The target is a transcobalamin-like C-terminal domain-containing protein from Percomorphaceae, possibly a single domain of it: MMMNPALHSAALLLLLLLPGTLTQDPVPIDVVVVNSQHSTPLTYPTHVANRGILISALKRLMDSDENFKFTYTEDPNYGPYLKSVNGLAGSDKDRTYWELLVKTPDGKIIRPNVGIGCYIPSKNEKIILKFSKW

The starting design is an 80-residue minibinder: PPSKRLSAKIKAFTRDGKKYLLIKVYDSNGKLVKTYLVRYEDDNPNEVIDFIQDFLENGEYSSAEDFAEDLKILGFEVVQ

This is the structural model for those sequences.
Amino acid sequence: MMMNPALHSAALLLLLLLPGTLTQDPVPIDVVVVNSQHSTPLTYPTHVANRGILISALKRLMDSDENFKFTYTEDPNYGPYLKSVNGLAGSDKDRTYWELLVKTPDGKIIRPNVGIGCYIPSKNEKIILKFSKW
Amino acid sequence: PPSKRLSAKIKAFTRDGKKYLLIKVYDSNGKLVKTYLVRYEDDNPNEVIDFIQDFLENGEYSSAEDFAEDLKILGFEVVQ
Repeated sequence: MMMNPALHSAALLLLLLLPGTLTQDPVPIDVVVVNSQHSTPLTYPTHVANRGILISALKRLMDSDENFKFTYTEDPNYGPYLKSVNGLAGSDKDRTYWELLVKTPDGKIIRPNVGIGCYIPSKNEKIILKFSKW
Repeated sequence: PPSKRLSAKIKAFTRDGKKYLLIKVYDSNGKLVKTYLVRYEDDNPNEVIDFIQDFLENGEYSSAEDFAEDLKILGFEVVQ
């Protein structure tokens, strides 16, 4: 029994639409922690799911790297924001906080308009968590 | 891809008990455009050098001054 050429073409097209034929590789990023002057920042390679949000990658990193820890505070209106990294907490009393910065592969360091609960990293970005004062 | 790409040669030294990096920045033609002196505190200068090289290599800085400003944002003291 010979297959109809049109049916063969449709079967090939349906194969291309199967989930397994699309690339869903994790997106590689680095998390860079800056919390002292004149010292090398600490770099933690990790991945985020394709189109995944940054906080999910931070949780995965904490689960997989014993030396990386973070905490965050939930705000009902603004979502999660960083409270502490590697045991150092920001403080309103001391006017300190963990600043989110991003280095894109081809760009300068920028400050995103959104926090860790909304930021979607691109491939090979450096996610910079900087202990800063206001 | 932009044709303008900075590169750097970085050497570590110690003077008066303080640790420094001498950073020579070159344009895409290999011409020296700026030299910076940067303080560091880590005992392994190669890790700091590798970080700074990777940071520059992955950037499309239009000027050495933009690169130096980013180093200051990262907490490095750029002396001159």

The site on the target combines strand residues V32, V34, T43, L101, K103, K126, I128 and K130 with a loop running from S36 to P41 and the further loop residues P105, D106, K108 and I109. All structures and binding effects here come from computation, not from experiment. Each step makes one substitution in the baseline, the best binder so far, and "position" always refers to the binder.

What does I to Y at position 73, in helix 2, do? The starting design has no reliable placement on the target, so the isoleucine has no contacts to assign. The variant scores below the baseline. Its placement is also uncertain, which leaves the drop unexplained.

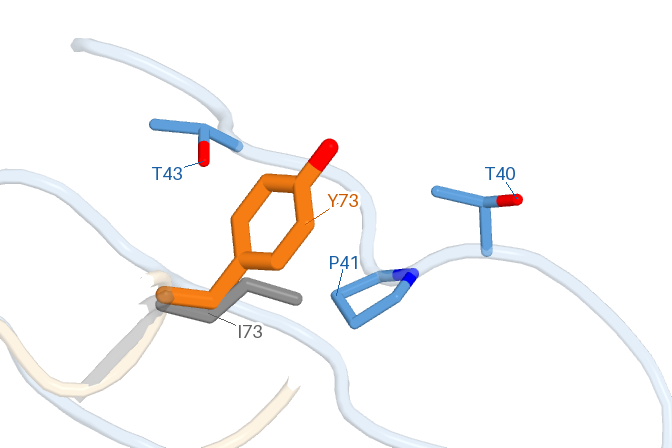
I to Y at position 73, overlaid in the variant's pose, with the old side chain gray, the new one orange and target T40, P41 and T43 blue. Here and below, any dashes link polar atoms that lie close in one sampled model; only those that persist from model to model count as bonds in the text.

How does F to R at position 55, in helix 1, fare? The phenylalanine's partners are likewise unknown. Arginine is inferior by the score. This variant also fails to settle on the target, so no contact accounts for the result.

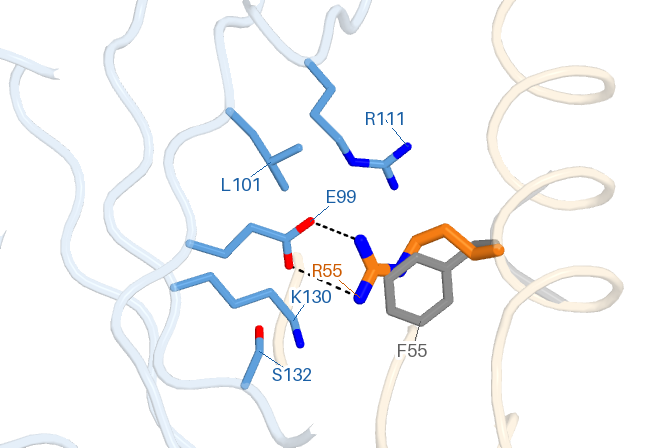
F to R at position 55, overlaid in the variant's pose, with target E99, L101, R111, K130 and S132.

What follows from D to L at position 42? This loop aspartate has no dependable contacts either. The variant scores far above the baseline and replaces it. The binder now has a defined pose, with the leucine against target H38, S39 and T40. A nonpolar side chain probably lies on this loop more readily than a carboxylate, which is costly to remove from water.

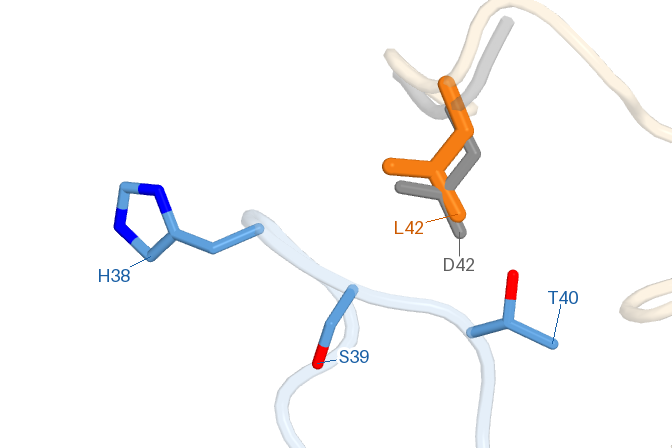
D to L at position 42, overlaid in the variant's pose, with target H38, S39 and T40.

What happens with E to H at position 60? The loop glutamate rests on target P105 and D106, and its backbone hydrogen-bonds to that of P105. By the score, histidine is inferior. It only grazes D106, and the lost hold on P105 is a likely cause.

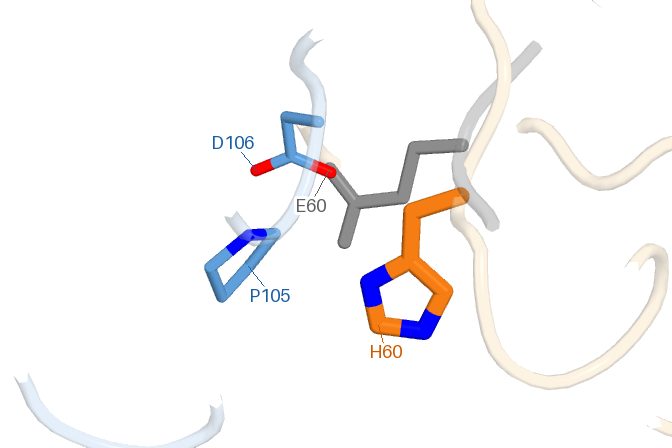
E to H at position 60, with target P105 and D106.

How does the design respond to L to E at position 74? This helix 2 leucine lies against target I109 and I128. The result scores far below the baseline, and the binder no longer docks reliably. Glutamate presumably brings a charge to a hydrophobic patch that suits leucine.

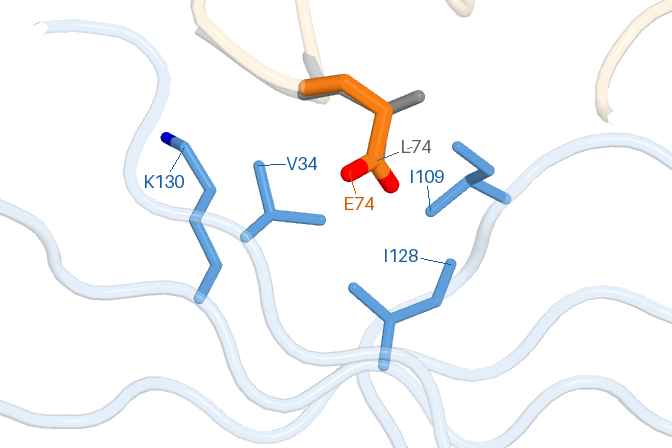
L to E at position 74, overlaid in the earlier pose, with target V34, I109, I128 and K130.

What about F to M at position 51? The phenylalanine, in helix 1, sits on target V32 and P41. Methionine is far inferior by the score and leaves the pose uncertain. Although hydrophobic, its flexible chain may be a poor substitute for a flat, rigid ring.

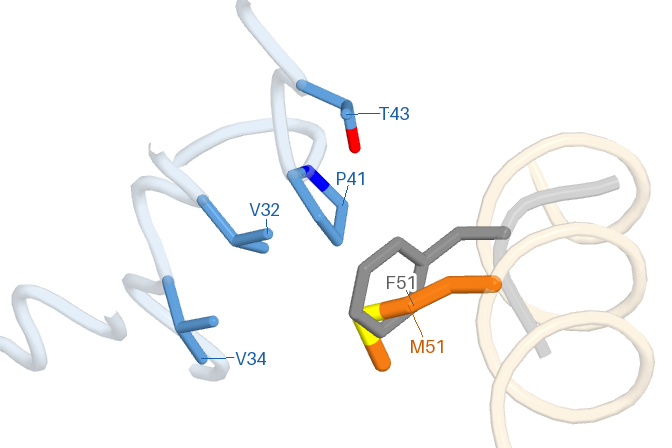
F to M at position 51, with target V32, V34, P41 and T43.

Where does L to N at position 42 lead? The leucine covers target H38, S39 and T40. Asparagine scores below it. The new residue finds no lasting partner, the binder shifts, and binder E47 loses its hydrogen bond to target T40. Since asparagine and leucine are similar in size, polarity is the likely problem.

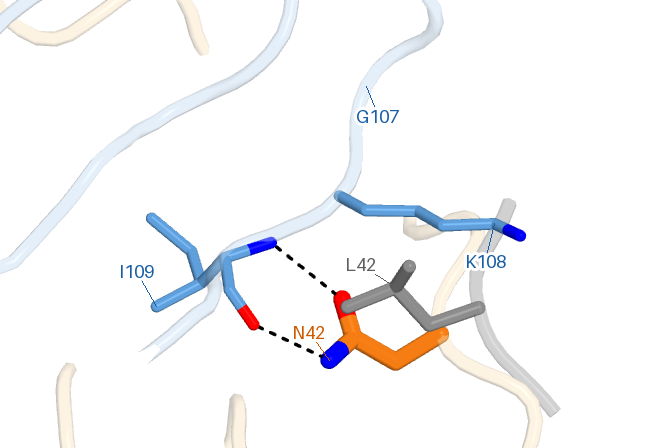
L to N at position 42, overlaid in the variant's pose, with target G107, K108 and I109.

What is the effect of F to I at position 51? The baseline's ring meets target V32 and P41. This variant scores far below the baseline and cannot be placed with confidence. Isoleucine is shorter and branches near the backbone, so the result suggests that shape matters here as well as hydrophobicity.

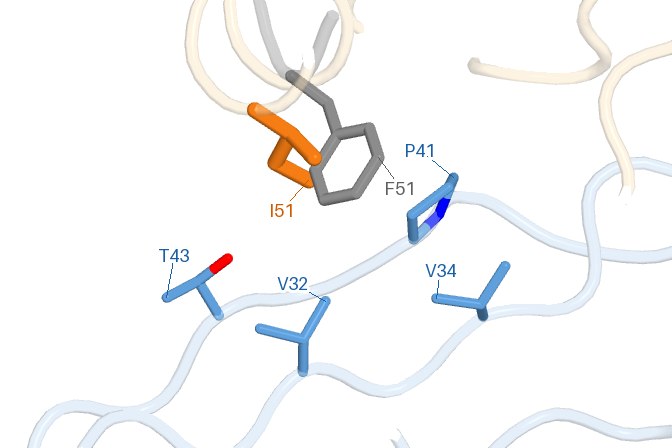
F to I at position 51, with target V32, V34, P41 and T43.

How does I to Y at position 73 fare in the current baseline? The isoleucine now touches target I109, while its backbone hydrogen-bonds to target K130. Tyrosine proves far inferior by the score. The defined pose disappears, perhaps because the larger ring fits poorly where helix 2 meets the target.

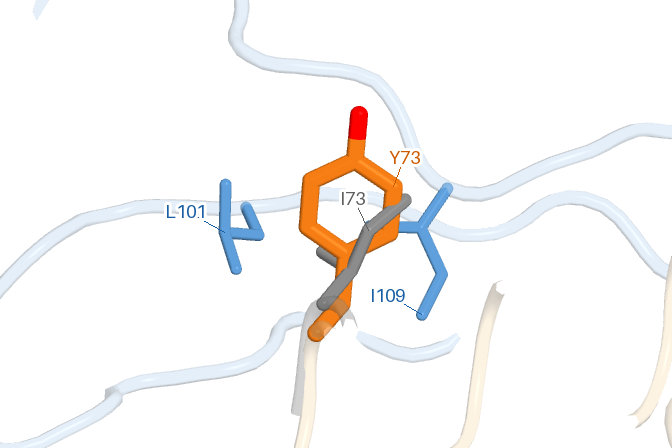
I to Y at position 73, overlaid in the earlier pose, with target L101 and I109.

What does N to I at position 58 bring? This helix 1 asparagine only brushes target P105. The substitution scores far below the baseline, with no dependable docking. So slight a contact does not explain the loss, though asparagine may support the binder's own local shape.

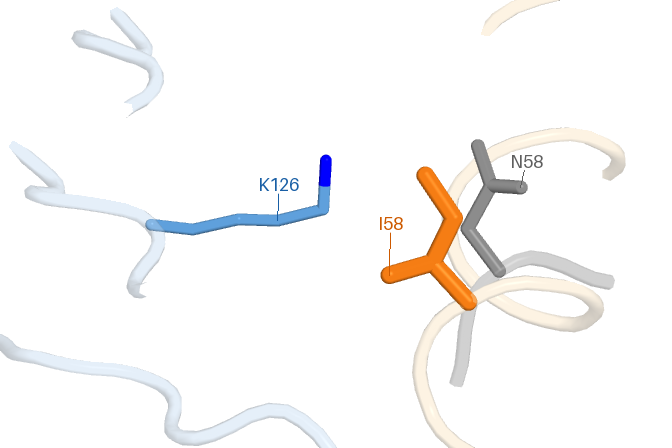
N to I at position 58, with target K126.

What happens with F to Y at position 76? The loop phenylalanine leans on target S36. Tyrosine is superior by the score and is carried forward. It lightly touches target P41, and binder F55 gains contact with target I128. Meanwhile, binder L42 loses target H38, and the backbone of binder I73 loses its hydrogen bond to target K130. The benefit may come from a small resettling of the interface, but these mixed changes give no clear cause.

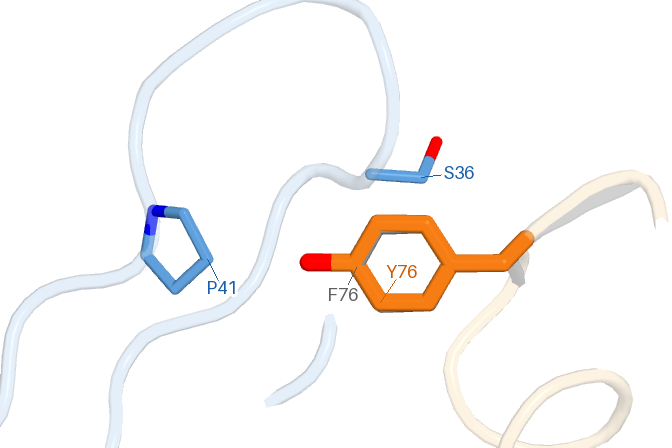
F to Y at position 76, with target S36 and P41.

How does L to D at position 42, restoring the starting residue, turn out? The leucine currently rests on target S39 and T40. The reversion scores far below the baseline, and the placement becomes uncertain again. This supports the inference that the pose depends on a nonpolar contact with this target loop.

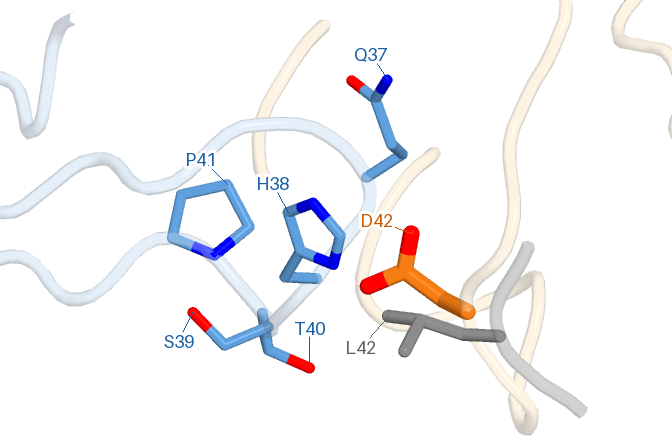
L to D at position 42, overlaid in the earlier pose, with target Q37 through P41.

What comes of E to K at position 47? The helix 1 glutamate touches target T40 and hydrogen-bonds to it. Lysine scores above the baseline and is kept. It stays against T40 without the hydrogen bond, so the contacts do not explain the gain. The charge reversal might act over a longer range or within the binder.

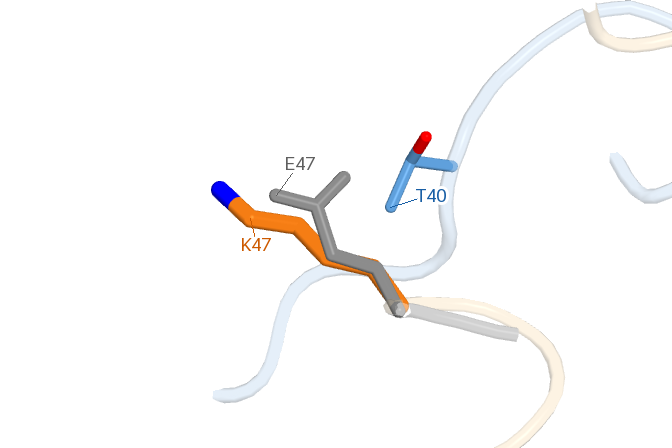
E to K at position 47, with target T40.

What does F to Y at position 51 do? The phenylalanine still lies on target V32 and P41. By the score, the variant is far inferior, and it has no trustworthy pose. Only a hydroxyl is added, which suggests that this nonpolar spot has little room for extra length or polarity.

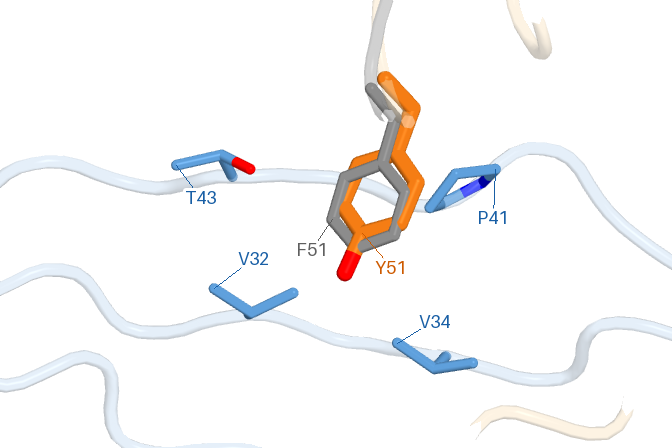
F to Y at position 51, overlaid in the earlier pose, with target V32, V34, P41 and T43.

How about Y to Q at position 61? This loop tyrosine lies against target K103. Glutamine scores far below it and keeps no consistent contact. Binder D70 gains a salt bridge to K103, but binder E60 comes off target P105, and binder D66 loses both its packing and its salt bridge with target K108. The ring probably helps hold this whole region in register.

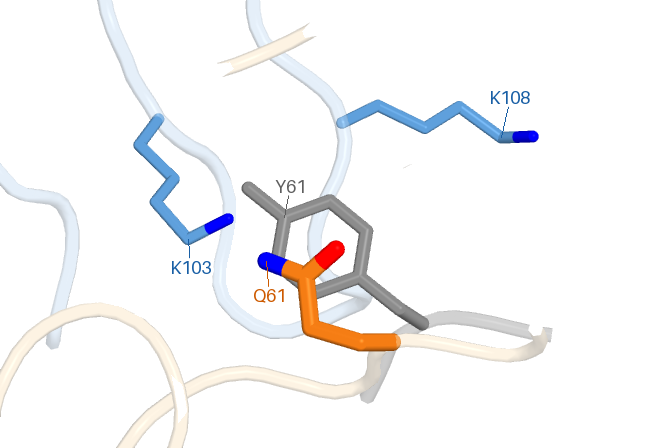
Y to Q at position 61, with target K103 and K108.

What follows from G to Y at position 75? The loop glycine hydrogen-bonds through its backbone to target S36 and Q37. The substitution is far inferior by the score. No reliable pose remains, plausibly because a bulky side chain blocks the close approach those bonds need.

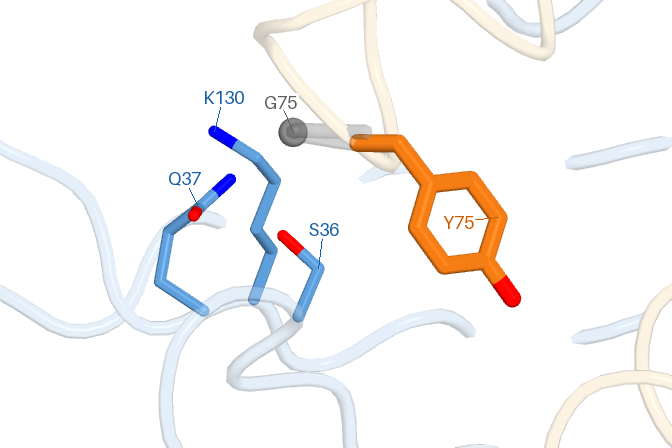
G to Y at position 75, overlaid in the earlier pose, with target S36, Q37 and K130.

What does I to Y at position 73 do now that the binder carries Y76 and K47? Here the isoleucine touches only target I109. The variant scores far below the baseline. Tyrosine nevertheless reaches target L101 and I109, and its backbone hydrogen-bonds to target K130. These added contacts do not explain the drop, although accommodating the ring may carry a cost.

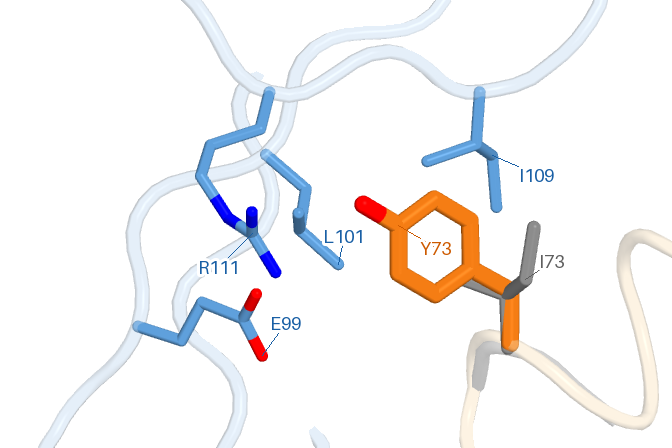
I to Y at position 73, with target E99, L101, I109 and R111.

Where does G to T at position 75 lead? The glycine backbone is bonded to target S36 and Q37, as before. Threonine is far inferior by the score, and the docking becomes uncertain. With a modest side chain failing as tyrosine does, the loop likely needs glycine's small size or its unusual backbone freedom.

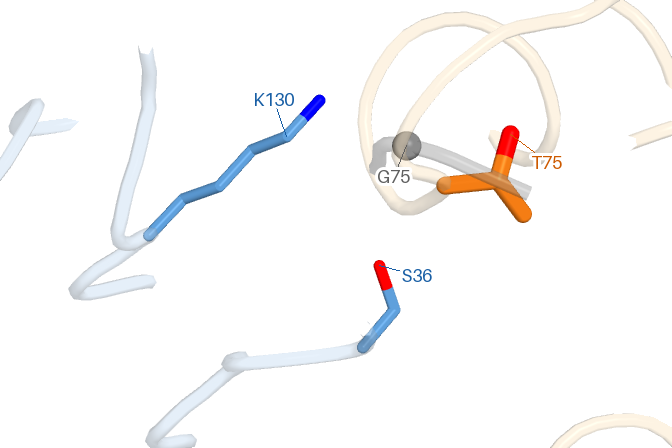
G to T at position 75, with target S36 and K130.

How does L to F at position 42 fare? In this baseline the leucine contacts target H38, S39 and T40. Phenylalanine scores below it. The ring keeps those partners and adds target S36 and P41, so broader contact does not guarantee a better design. Taken with aspartate and asparagine, this suggests a preference for a medium-sized nonpolar side chain.

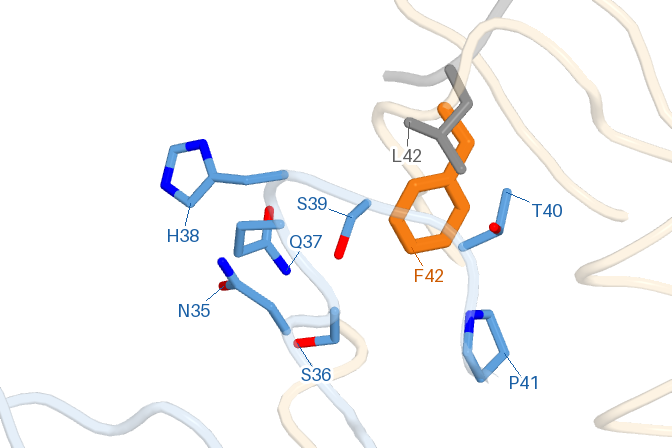
L to F at position 42, with target N35 through P41.

The best design overall carries D to L at position 42, E to K at position 47 and F to Y at position 76. It scores far above the start, and its interface is predicted with confidence.

Its sequence is: PPSKRLSAKIKAFTRDGKKYLLIKVYDSNGKLVKTYLVRYELDNPNKVIDFIQDFLENGEYSSAEDFAEDLKILGYEVVQ

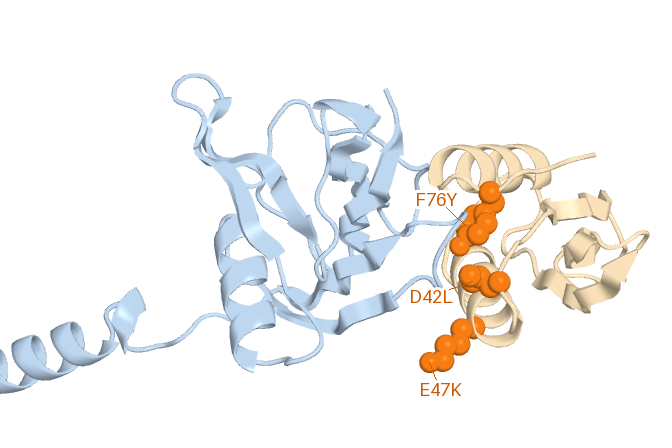
The whole final complex, with the target pale blue, the binder pale orange and the side chains that differ from the start as orange spheres.

The predictions favor a binder that meets this target with closely fitted nonpolar side chains. Leucine at position 42 covers target H38, S39 and T40, and is preferred to aspartate, asparagine and phenylalanine. Phenylalanine at position 51 suits target V32 and P41 far better than methionine, isoleucine or tyrosine does. Binder F55 and L74 both cover target I109 and I128, with binder I73 alongside on I109. Position 61 favors tyrosine against target K103, and position 75 favors glycine, whose backbone reaches target S36 and Q37.

The predictions also prefer lysine at position 47, beside target T40, and tyrosine at position 76, which rests on target S36 in the final model. Binder E60 lies on target P105 and D106. Binder D54 and D66 form modelled salt bridges with target K126 and K108, respectively, and binder D70 hydrogen-bonds to the backbone of target I109, though no step tests these aspartates.

For predicted binding, the things to avoid are a negative charge at position 42 or 74, a side chain at position 75, tyrosine at position 73, and loss of the ring at position 51 or 61. Histidine at position 60 and isoleucine at position 58 are also disfavored. Larger side chains should not be chosen simply because they touch more of the target.